# Recognition of HPr by an antibody Fv

A leucine on a helix of HPr, the bacterial phosphocarrier protein, lay at the center of the site examined here, with the third hypervariable loops of both antibody chains gathered around it. The target came from Spirochaetota, and the binder was a 228-residue antibody Fv. Every structure and every verdict on binding below came from computation, and none from experiment.

Target sequence: MKIELTVINKSGLHAKPASLIVETASRFKNTKINIIKNSSTINAKSILGILSLEANQGTSLVFEANGREENEALQALKNLFDLHFGELPGGKP

Starting Fv: VH: EVQLLESGGGLVQPGGSLRLSCAASGFTLSNSMMSWVRQAPGKGLEWVSAILSERDRTYYADSVKGRFTISRDNSKNTLYLQMNSLRDEDTAVYYCAKFESYGGSVFLGDWGQGTLVTVSS VL: DIQMTQSPSSLSASVGDRVTITCQASQDIDDLVNWYQQRPGKAPKLLIFEATNLHTGVPSRFSGSGSGTDFTFTISSLQPEDIATYYCQQIQMLPLTFGQGTKLEIK

Predicted starting complex, target first:
Amino acid sequence: MKIELTVINKSGLHAKPASLIVETASRFKNTKINIIKNSSTINAKSILGILSLEANQGTSLVFEANGREENEALQALKNLFDLHFGELPGGKP
Amino acid sequence: EVQLLESGGGLVQPGGSLRLSCAASGFTLSNSMMSWVRQAPGKGLEWVSAILSERDRTYYADSVKGRFTISRDNSKNTLYLQMNSLRDEDTAVYYCAKFESYGGSVFLGDWGQGTLVTVSS
Amino acid sequence: DIQMTQSPSSLSASVGDRVTITCQASQDIDDLVNWYQQRPGKAPKLLIFEATNLHTGVPSRFSGSGSGTDFTFTISSLQPEDIATYYCQQIQMLPLTFGQGTKLEIK
Repeated sequence: MKIELTVINKSGLHAKPASLIVETASRFKNTKINIIKNSSTINAKSILGILSLEANQGTSLVFEANGREENEALQALKNLFDLHFGELPGGKP
Repeated sequence: EVQLLESGGGLVQPGGSLRLSCAASGFTLSNSMMSWVRQAPGKGLEWVSAILSERDRTYYADSVKGRFTISRDNSKNTLYLQMNSLRDEDTAVYYCAKFESYGGSVFLGDWGQGTLVTVSS
Repeated sequence: DIQMTQSPSSLSASVGDRVTITCQASQDIDDLVNWYQQRPGKAPKLLIFEATNLHTGVPSRFSGSGSGTDFTFTISSLQPEDIATYYCQQIQMLPLTFGQGTKLEIK
């Protein structure tokens, strides 16, 4: 199951947004979650994988989730992106 | 063949500075994520810093943040670690390491031989 | 920070023995552990990545298992050249952290 999410925060996926993605993805222990950028695929549960994407503002990423929790995982990741990793005033869209 | 050769270690007093170099061969440094890892005498490994392949984004362990700066000169295919405000606890062998990717996984695949930094009064 | 605790801190074994080293993470890290070998006076060398995968050129006597918080590194038949200190490393979160190491000696 796949969803496309766009990085809209100014500094891209630096350490803090990357950590939030790892924390969110790691909640879903029965689901494999990958991020696809161009031809590269990385493990969304690994900080090294996410940082290696070097994703900037405006970058589109495809999240692929396979497992028992795949719908819940993709929705949680979508919510994280919609909130700009908590970098919006008041923490709301 | 990937080779990494550290240099610039030595004896320095607390509060002093050193710059470590890591000469890379067998690959283009600008295309790779790189790291410094240190090992105090008789102790375990401690991750220090990393630099990404594009845009030169940098990351640091809290113990060195604000004092150490990782950088590179792509024309010389060389990685650097500028160490300022050195403390006794910074005494270690400093390894240069290259991240490797395989099957979506990222790990420290290639390591240099290390260079010793001794911080002593 | 994610703490990685290795056991034992040291051990001695005979050539041909099965050797087991464990590593425990302070939180669930899925399979995101790497294992390194450091021979005396040498740089570390990656043996296993993401808990179970042998790095290229690593002999098949080395293996890893585990998921979540508990991980095991095994040498199925100890060889003289396996004298080293072995480290686990988590790669889930920064700072990247290593276990304190297990020193392996041959009797």

Residues are numbered sequentially along each chain, without an antibody numbering scheme. In the starting model, the central leucine, target L48, touched heavy-chain F99 and V106 and light-chain I91 and L96. To one side, light-chain D28 and D30 formed salt bridges with target K29 and K45. To the other, CDR-H2 gathered around target E54. Each candidate was built on the incumbent, the most favorable design up to that point, and compared with it.

Candidate 1. Heavy-chain R57→F and light-chain I91→L were modeled together and appeared to leave binding essentially unaffected. In CDR-H2, the arginine's hydrogen bond to the backbone of target S11 gave way to a phenyl contact with target H14. In CDR-L3, leucine kept the backbone hydrogen bond to target S46 but lost the backbone pairing with target I47 and the contact with target L48. The changes may have offset each other or mattered little individually. Neither was retained.

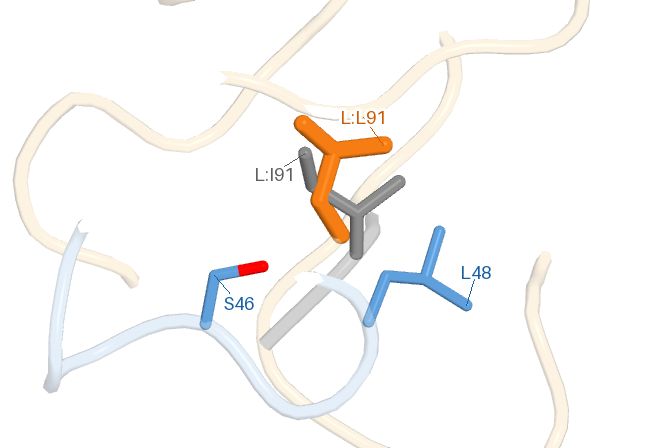
Light-chain I91→L near target S46 and L48, with the old side chain in gray, the new one in orange and target residues in blue. In every panel, a dashed line is a polar contact in that particular model; the text counts only contacts that most of the models share.

Candidate 2. After light-chain I91→E alone, the Fv was predicted to bind more tightly. Isoleucine had lain against target L48 and bonded to target S46 and I47 through its backbone, whereas glutamate hydrogen-bonded to S46 through its side chain. A serine hydroxyl is a good partner for a carboxylate, and this polar match may have outweighed the lost contacts, which also included the bond from heavy-chain R57 to target S11. The candidate became the incumbent.

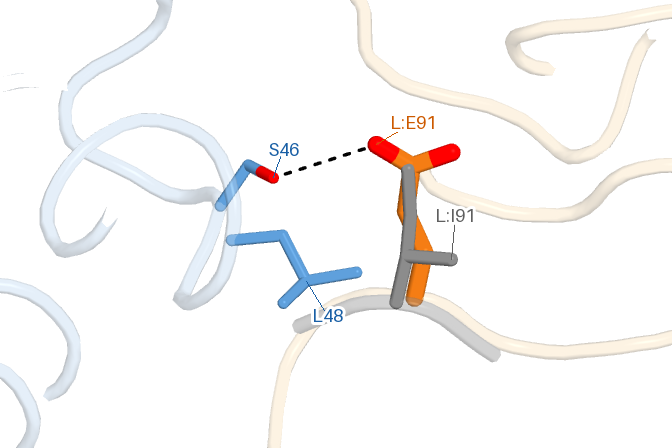
Light-chain I91→E beside target S46 and L48.

Candidate 3. With light-chain L32→D, predicted affinity fell far below the incumbent's. This CDR-L1 leucine had rested against target K45 and S46. Aspartate gave up both contacts for a hydrogen bond to target N43 and formed no salt bridge with the lysine. The return of the bond from heavy-chain R57 to target S11 did not rescue it. A lysine has a long hydrocarbon stem as well as a charge, and covering that stem was plausibly the leucine's contribution. Leucine stayed.

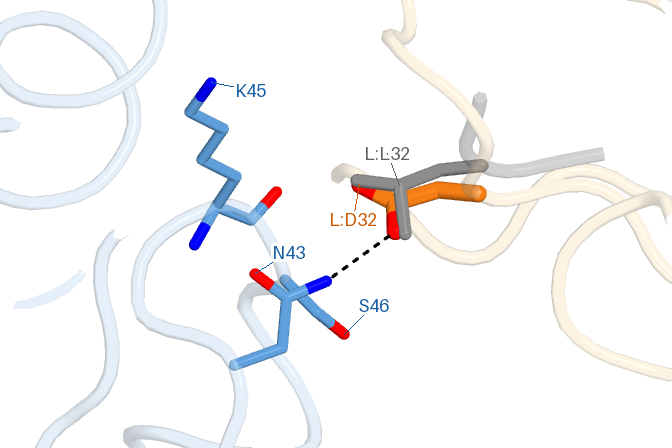
Light-chain L32→D with target N43, K45 and S46.

Candidate 4. Light-chain L32→Y counted as a heavy loss for predicted binding. Tyrosine kept the contact with target K45, and it both touched and hydrogen-bonded to target N43, but it no longer met target S46. Covering the lysine was thus apparently insufficient, and the flat ring may have fitted this surface less well than a branched aliphatic group. The replacement was discarded.

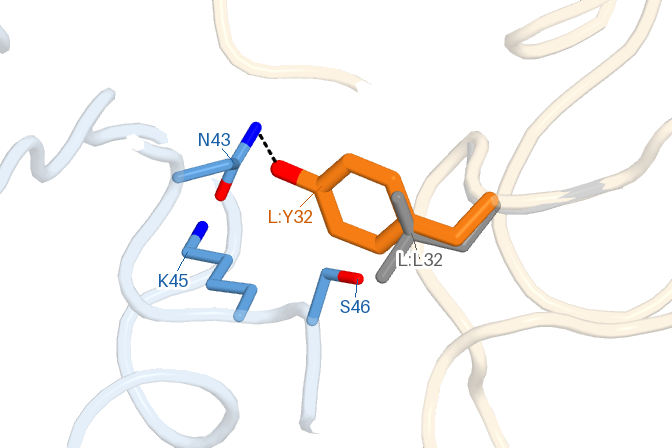
Light-chain L32→Y with target N43, K45 and S46.

Candidate 5. Between the incumbent and the light-chain D30→S variant, neither was clearly the better predicted binder. The CDR-L1 aspartate had formed a salt bridge with target K45, while serine only grazed the lysine. An ion pair exposed to water often yields little net energy, which could explain why this one was dispensable. The incumbent stood.

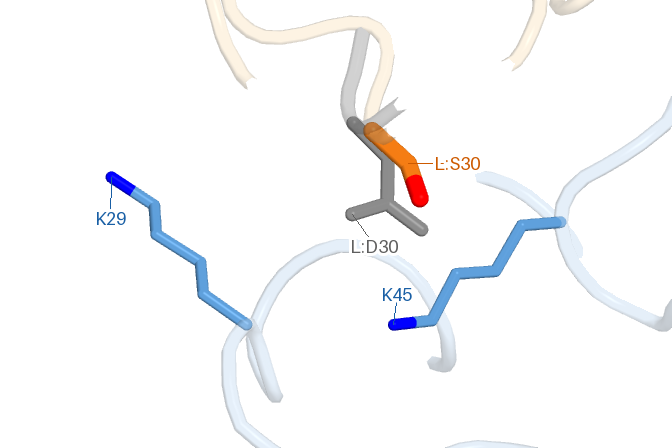
Light-chain D30→S near target K29 and K45.

Candidate 6. The sequence containing heavy-chain L52→E and light-chain L96→G was predicted to bind more loosely. The CDR-H2 leucine had touched target L51 and E54. Glutamate lost L51 and placed a negative charge beside target E54, while glycine in CDR-L3 withdrew a nonpolar contact from target L48. Fresh contacts elsewhere, including heavy-chain M33 with target L51 and heavy-chain V106 with target G49, did not compensate. Charge repulsion, poorer cover of L48 or both could have been responsible, and the pair was dropped.

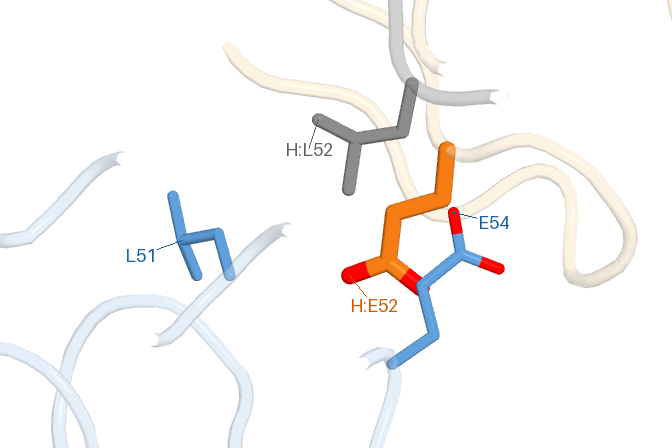
Heavy-chain L52→E beside target L51 and E54.

Candidate 7. Modeled next was heavy-chain L52→F, which appeared to leave binding much as it was. Phenylalanine kept the contact with target L51 and exchanged target E54 for target S52, while the salt bridge between light-chain D30 and target K45 lapsed. The position seemed to have room for a larger nonpolar group without rewarding it. The incumbent was kept.

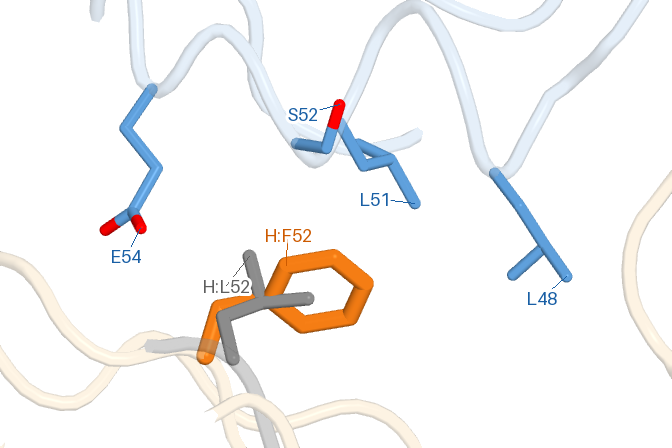
Heavy-chain L52→F among target L48, L51, S52 and E54.

Candidate 8. After heavy-chain M33→Q, the Fv was expected to bind more loosely. The CDR-H1 methionine had lain against target S52, and glutamine traded that contact for a hydrogen bond to target E54. The two side chains are similar in length, but an amide is costlier to remove from water, and the new bond probably failed to repay that cost and the lost packing. Methionine remained.

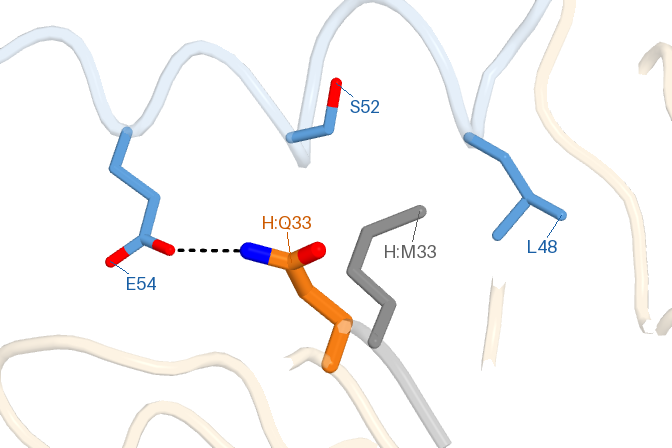
Heavy-chain M33→Q near target L48, S52 and E54.

Candidate 9. With light-chain L32→W, computed affinity dropped steeply. Tryptophan preserved the leucine's contacts with target K45 and S46, reached target N43 and hydrogen-bonded to the K45 backbone. Elsewhere, light-chain D30 lost touch with K45, while light-chain E91 met target L48 and heavy-chain R57 regained target S11. These mostly added contacts did not explain the drop, although an awkward fit of the bulky ring was possible. It was not kept.

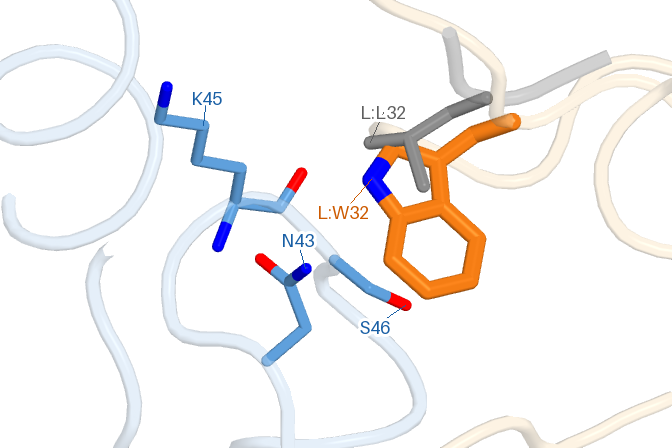
Light-chain L32→W with target N43, K45 and S46.

Candidate 10. Heavy-chain F99→Y combined with light-chain L32→W also rated as a large loss for predicted binding. The CDR-H3 tyrosine lay against target L48 as phenylalanine had, and tryptophan repeated its contacts with target N43, K45 and S46. Since the tryptophan alone had been very damaging, little could be concluded about the added hydroxyl. Both were set aside.

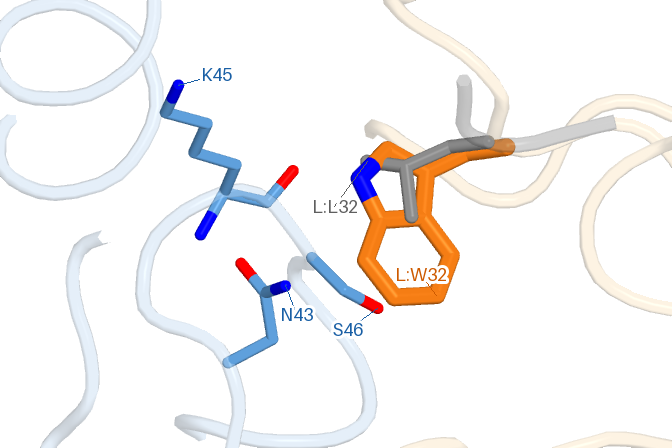
Light-chain L32→W, from the double replacement, beside target N43, K45 and S46.

Candidate 11. Between the incumbent and a variant with light-chain D28→N and L32→N, the better predicted binder was the incumbent. Light-chain N28 still touched target K29 but could not form the salt bridge. Light-chain N32 exchanged the leucine's packing against target K45 and S46 for hydrogen bonds to target N43 and the K45 backbone. The loss could not be divided between the two, though it fitted the earlier signs that new hydrogen bonds at position 32 were a poor substitute for leucine. Neither was carried forward.

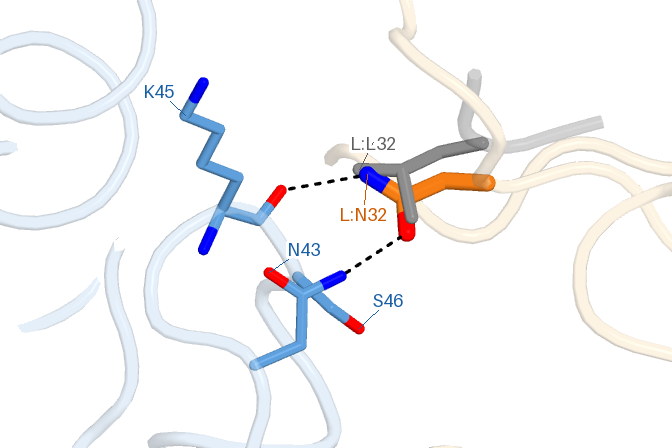
Light-chain L32→N with target N43, K45 and S46.

Candidate 12. The sequence containing heavy-chain G104→T was predicted to bind more tightly. This CDR-H3 glycine had offered only a backbone-to-backbone hydrogen bond with target N43. Threonine kept that bond and laid its side chain against the strand formed by target T41, I42 and N43. Light-chain E91 also gained contact with target L48, and heavy-chain R57 with target S11. A small β-branched residue suits an extended backbone, and it probably filled vacant space without disturbing the pairing. This became the incumbent.

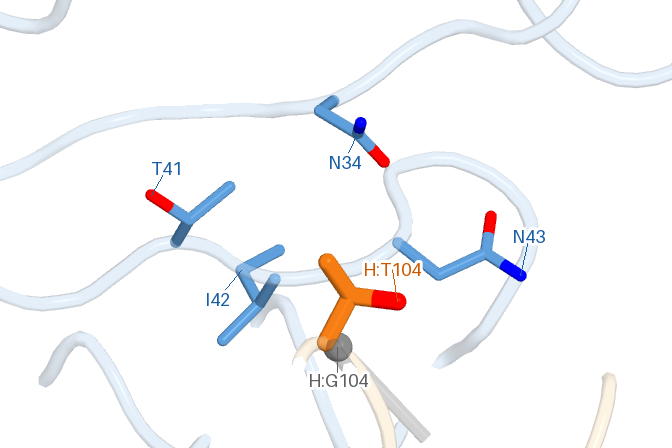
Heavy-chain G104→T near target N34, T41, I42 and N43.

Candidate 13. Light-chain E91→Q, when modeled, appeared to make little difference to binding. In the current incumbent, the glutamate bonded to target S46 through its backbone and touched target L48, and glutamine did the same. Heavy-chain R57 gained a bond to the backbone of target A55, while heavy-chain T104 lost side-chain contact with target N43. The earlier gain at position 91 therefore seemed to depend on a long polar side chain more than on charge or one particular hydrogen bond. Glutamate was retained.

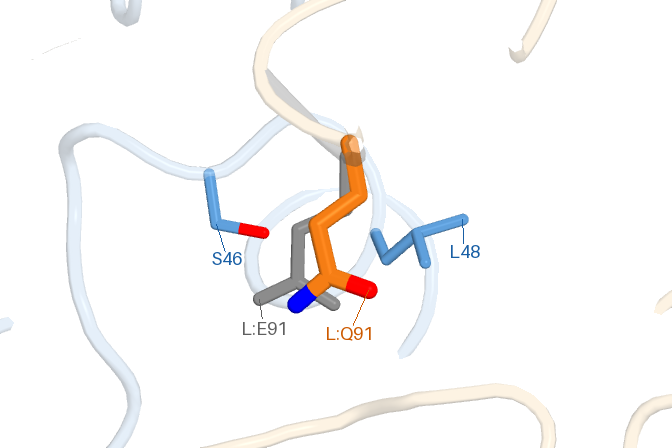
Light-chain E91→Q beside target S46 and L48.

Candidate 14. After heavy-chain L52→T and S53→A, the Fv was expected to bind more tightly. Threonine kept the leucine's contact with target E54 and added a hydrogen bond to it. Alanine lost the serine's side-chain bond to that glutamate but preserved the backbone one. Heavy-chain R55 and R57 both closed in on target E54, with R55 bonding to its backbone and R57 releasing target S11. The smaller residues may have let CDR-H2 settle around the glutamate, though neither could be credited alone. Both entered the incumbent.

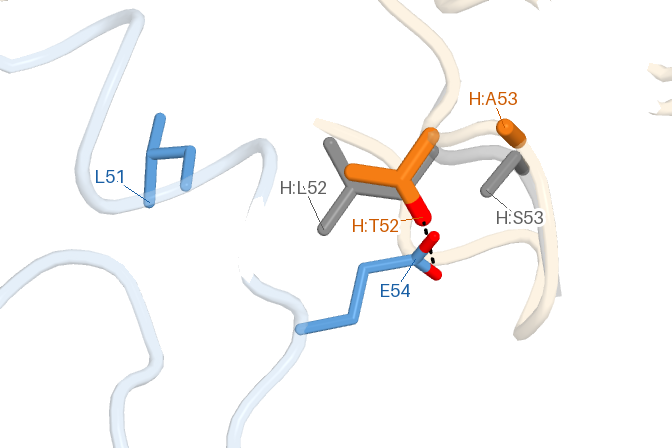
Heavy-chain L52→T and S53→A near target L51 and E54.

Candidate 15. With light-chain D31→I, predicted affinity roughly matched the incumbent's. Neither side chain at this CDR-L1 position made a lasting contact with the target, which probably explains why so sharp a change in chemistry mattered so little. Aspartate stayed.

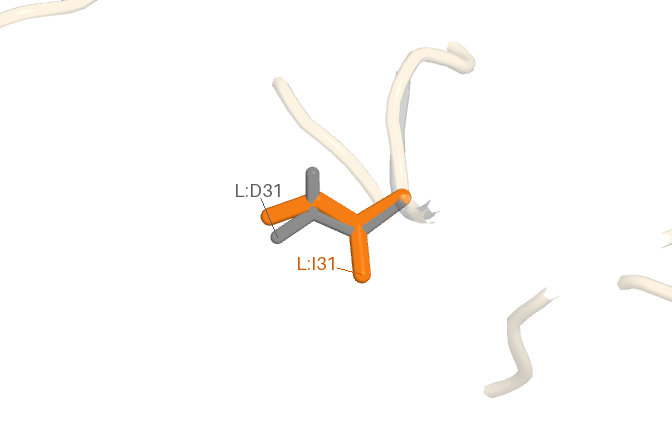
Light-chain D31→I, with no target residue near enough to be drawn.

Candidate 16. Heavy-chain E54→H counted as neutral for predicted binding. Histidine removed the close approach of like charges between heavy-chain E54 and target E54 while keeping the backbone hydrogen bond. The repulsion may have been screened by water or nearby arginines, leaving the backbone as the useful part of this residue. The incumbent was unchanged.

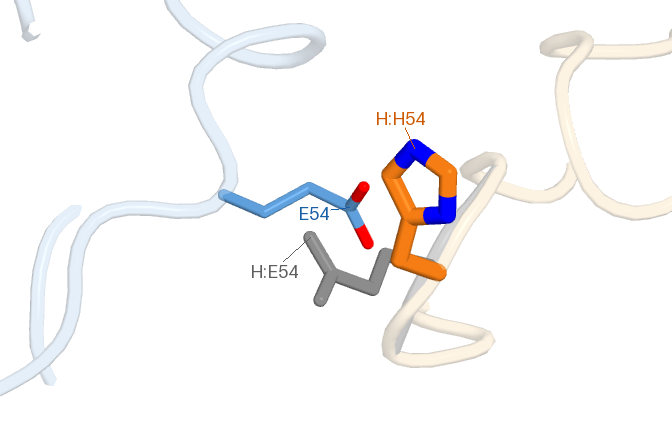
Heavy-chain E54→H beside target E54.

Candidate 17. Between the incumbent and the heavy-chain Y59→F variant, the prediction favored neither. Both rings lay against target A15 and L51 at this CDR-H2 position, suggesting that the aromatic surface made the contact and the hydroxyl added little. Tyrosine was kept.

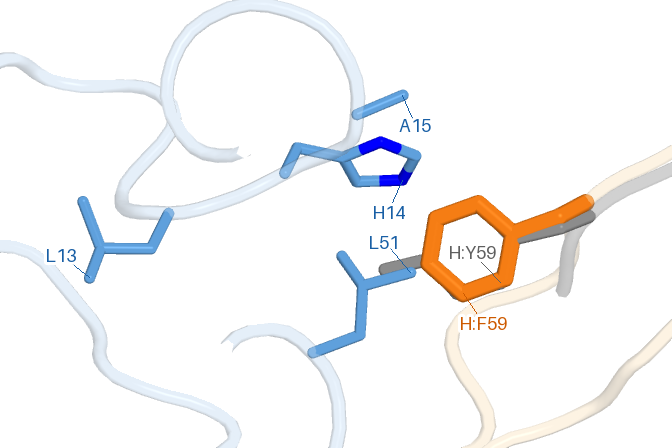
Heavy-chain Y59→F near target L13, H14, A15 and L51.

The best design overall was candidate 14, carrying heavy-chain L52→T, S53→A and G104→T and light-chain I91→E. It was predicted to bind far better than the starting Fv, and its interface was modeled with confidence.

Final Fv: VH: EVQLLESGGGLVQPGGSLRLSCAASGFTLSNSMMSWVRQAPGKGLEWVSAITAERDRTYYADSVKGRFTISRDNSKNTLYLQMNSLRDEDTAVYYCAKFESYGTSVFLGDWGQGTLVTVSS VL: DIQMTQSPSSLSASVGDRVTITCQASQDIDDLVNWYQQRPGKAPKLLIFEATNLHTGVPSRFSGSGSGTDFTFTISSLQPEDIATYYCQQEQMLPLTFGQGTKLEIK

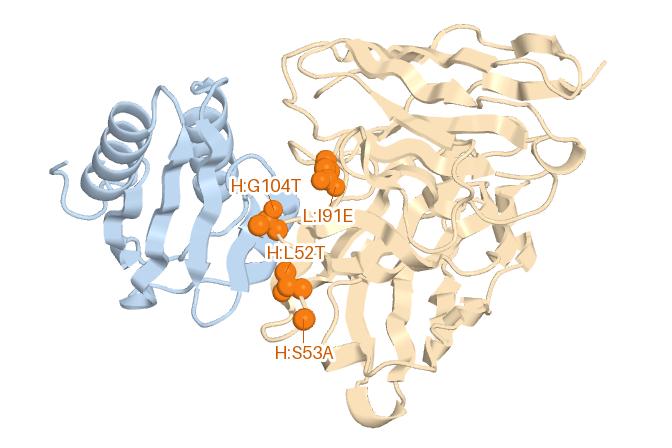
The whole final complex, with the target in pale blue, the binder in pale orange and side chains that differ from the start as orange spheres.

The predictions favored a nonpolar enclosure for target L48, supplied by heavy-chain M33, F99 and V106 and light-chain L96, with a long polar residue, glutamate or glutamine, at light-chain 91 beside target S46. Light-chain Q92, M93 and L94 covered the adjoining helices but were never varied. Around this core, the models preferred leucine at light-chain 32 against target K45 and S46, threonine at heavy-chain 104 along the target strand, and the compact heavy-chain T52 and A53 pair, with arginines nearby, at target E54. Either aromatic tried at heavy-chain 59 served, and light-chain 30 and 31 and heavy-chain 54 tolerated change. The choices to avoid, on these predictions, were aromatic or small polar residues at light-chain 32, glutamine at heavy-chain 33, and an acid at heavy-chain 52 combined with glycine at light-chain 96. Added hydrogen bonds tended to disappoint when they displaced a well-fitted nonpolar side chain at heavy-chain 33 or light-chain 32, while the models rewarded threonine at heavy-chain 104, which added contact and left the backbone pairing intact.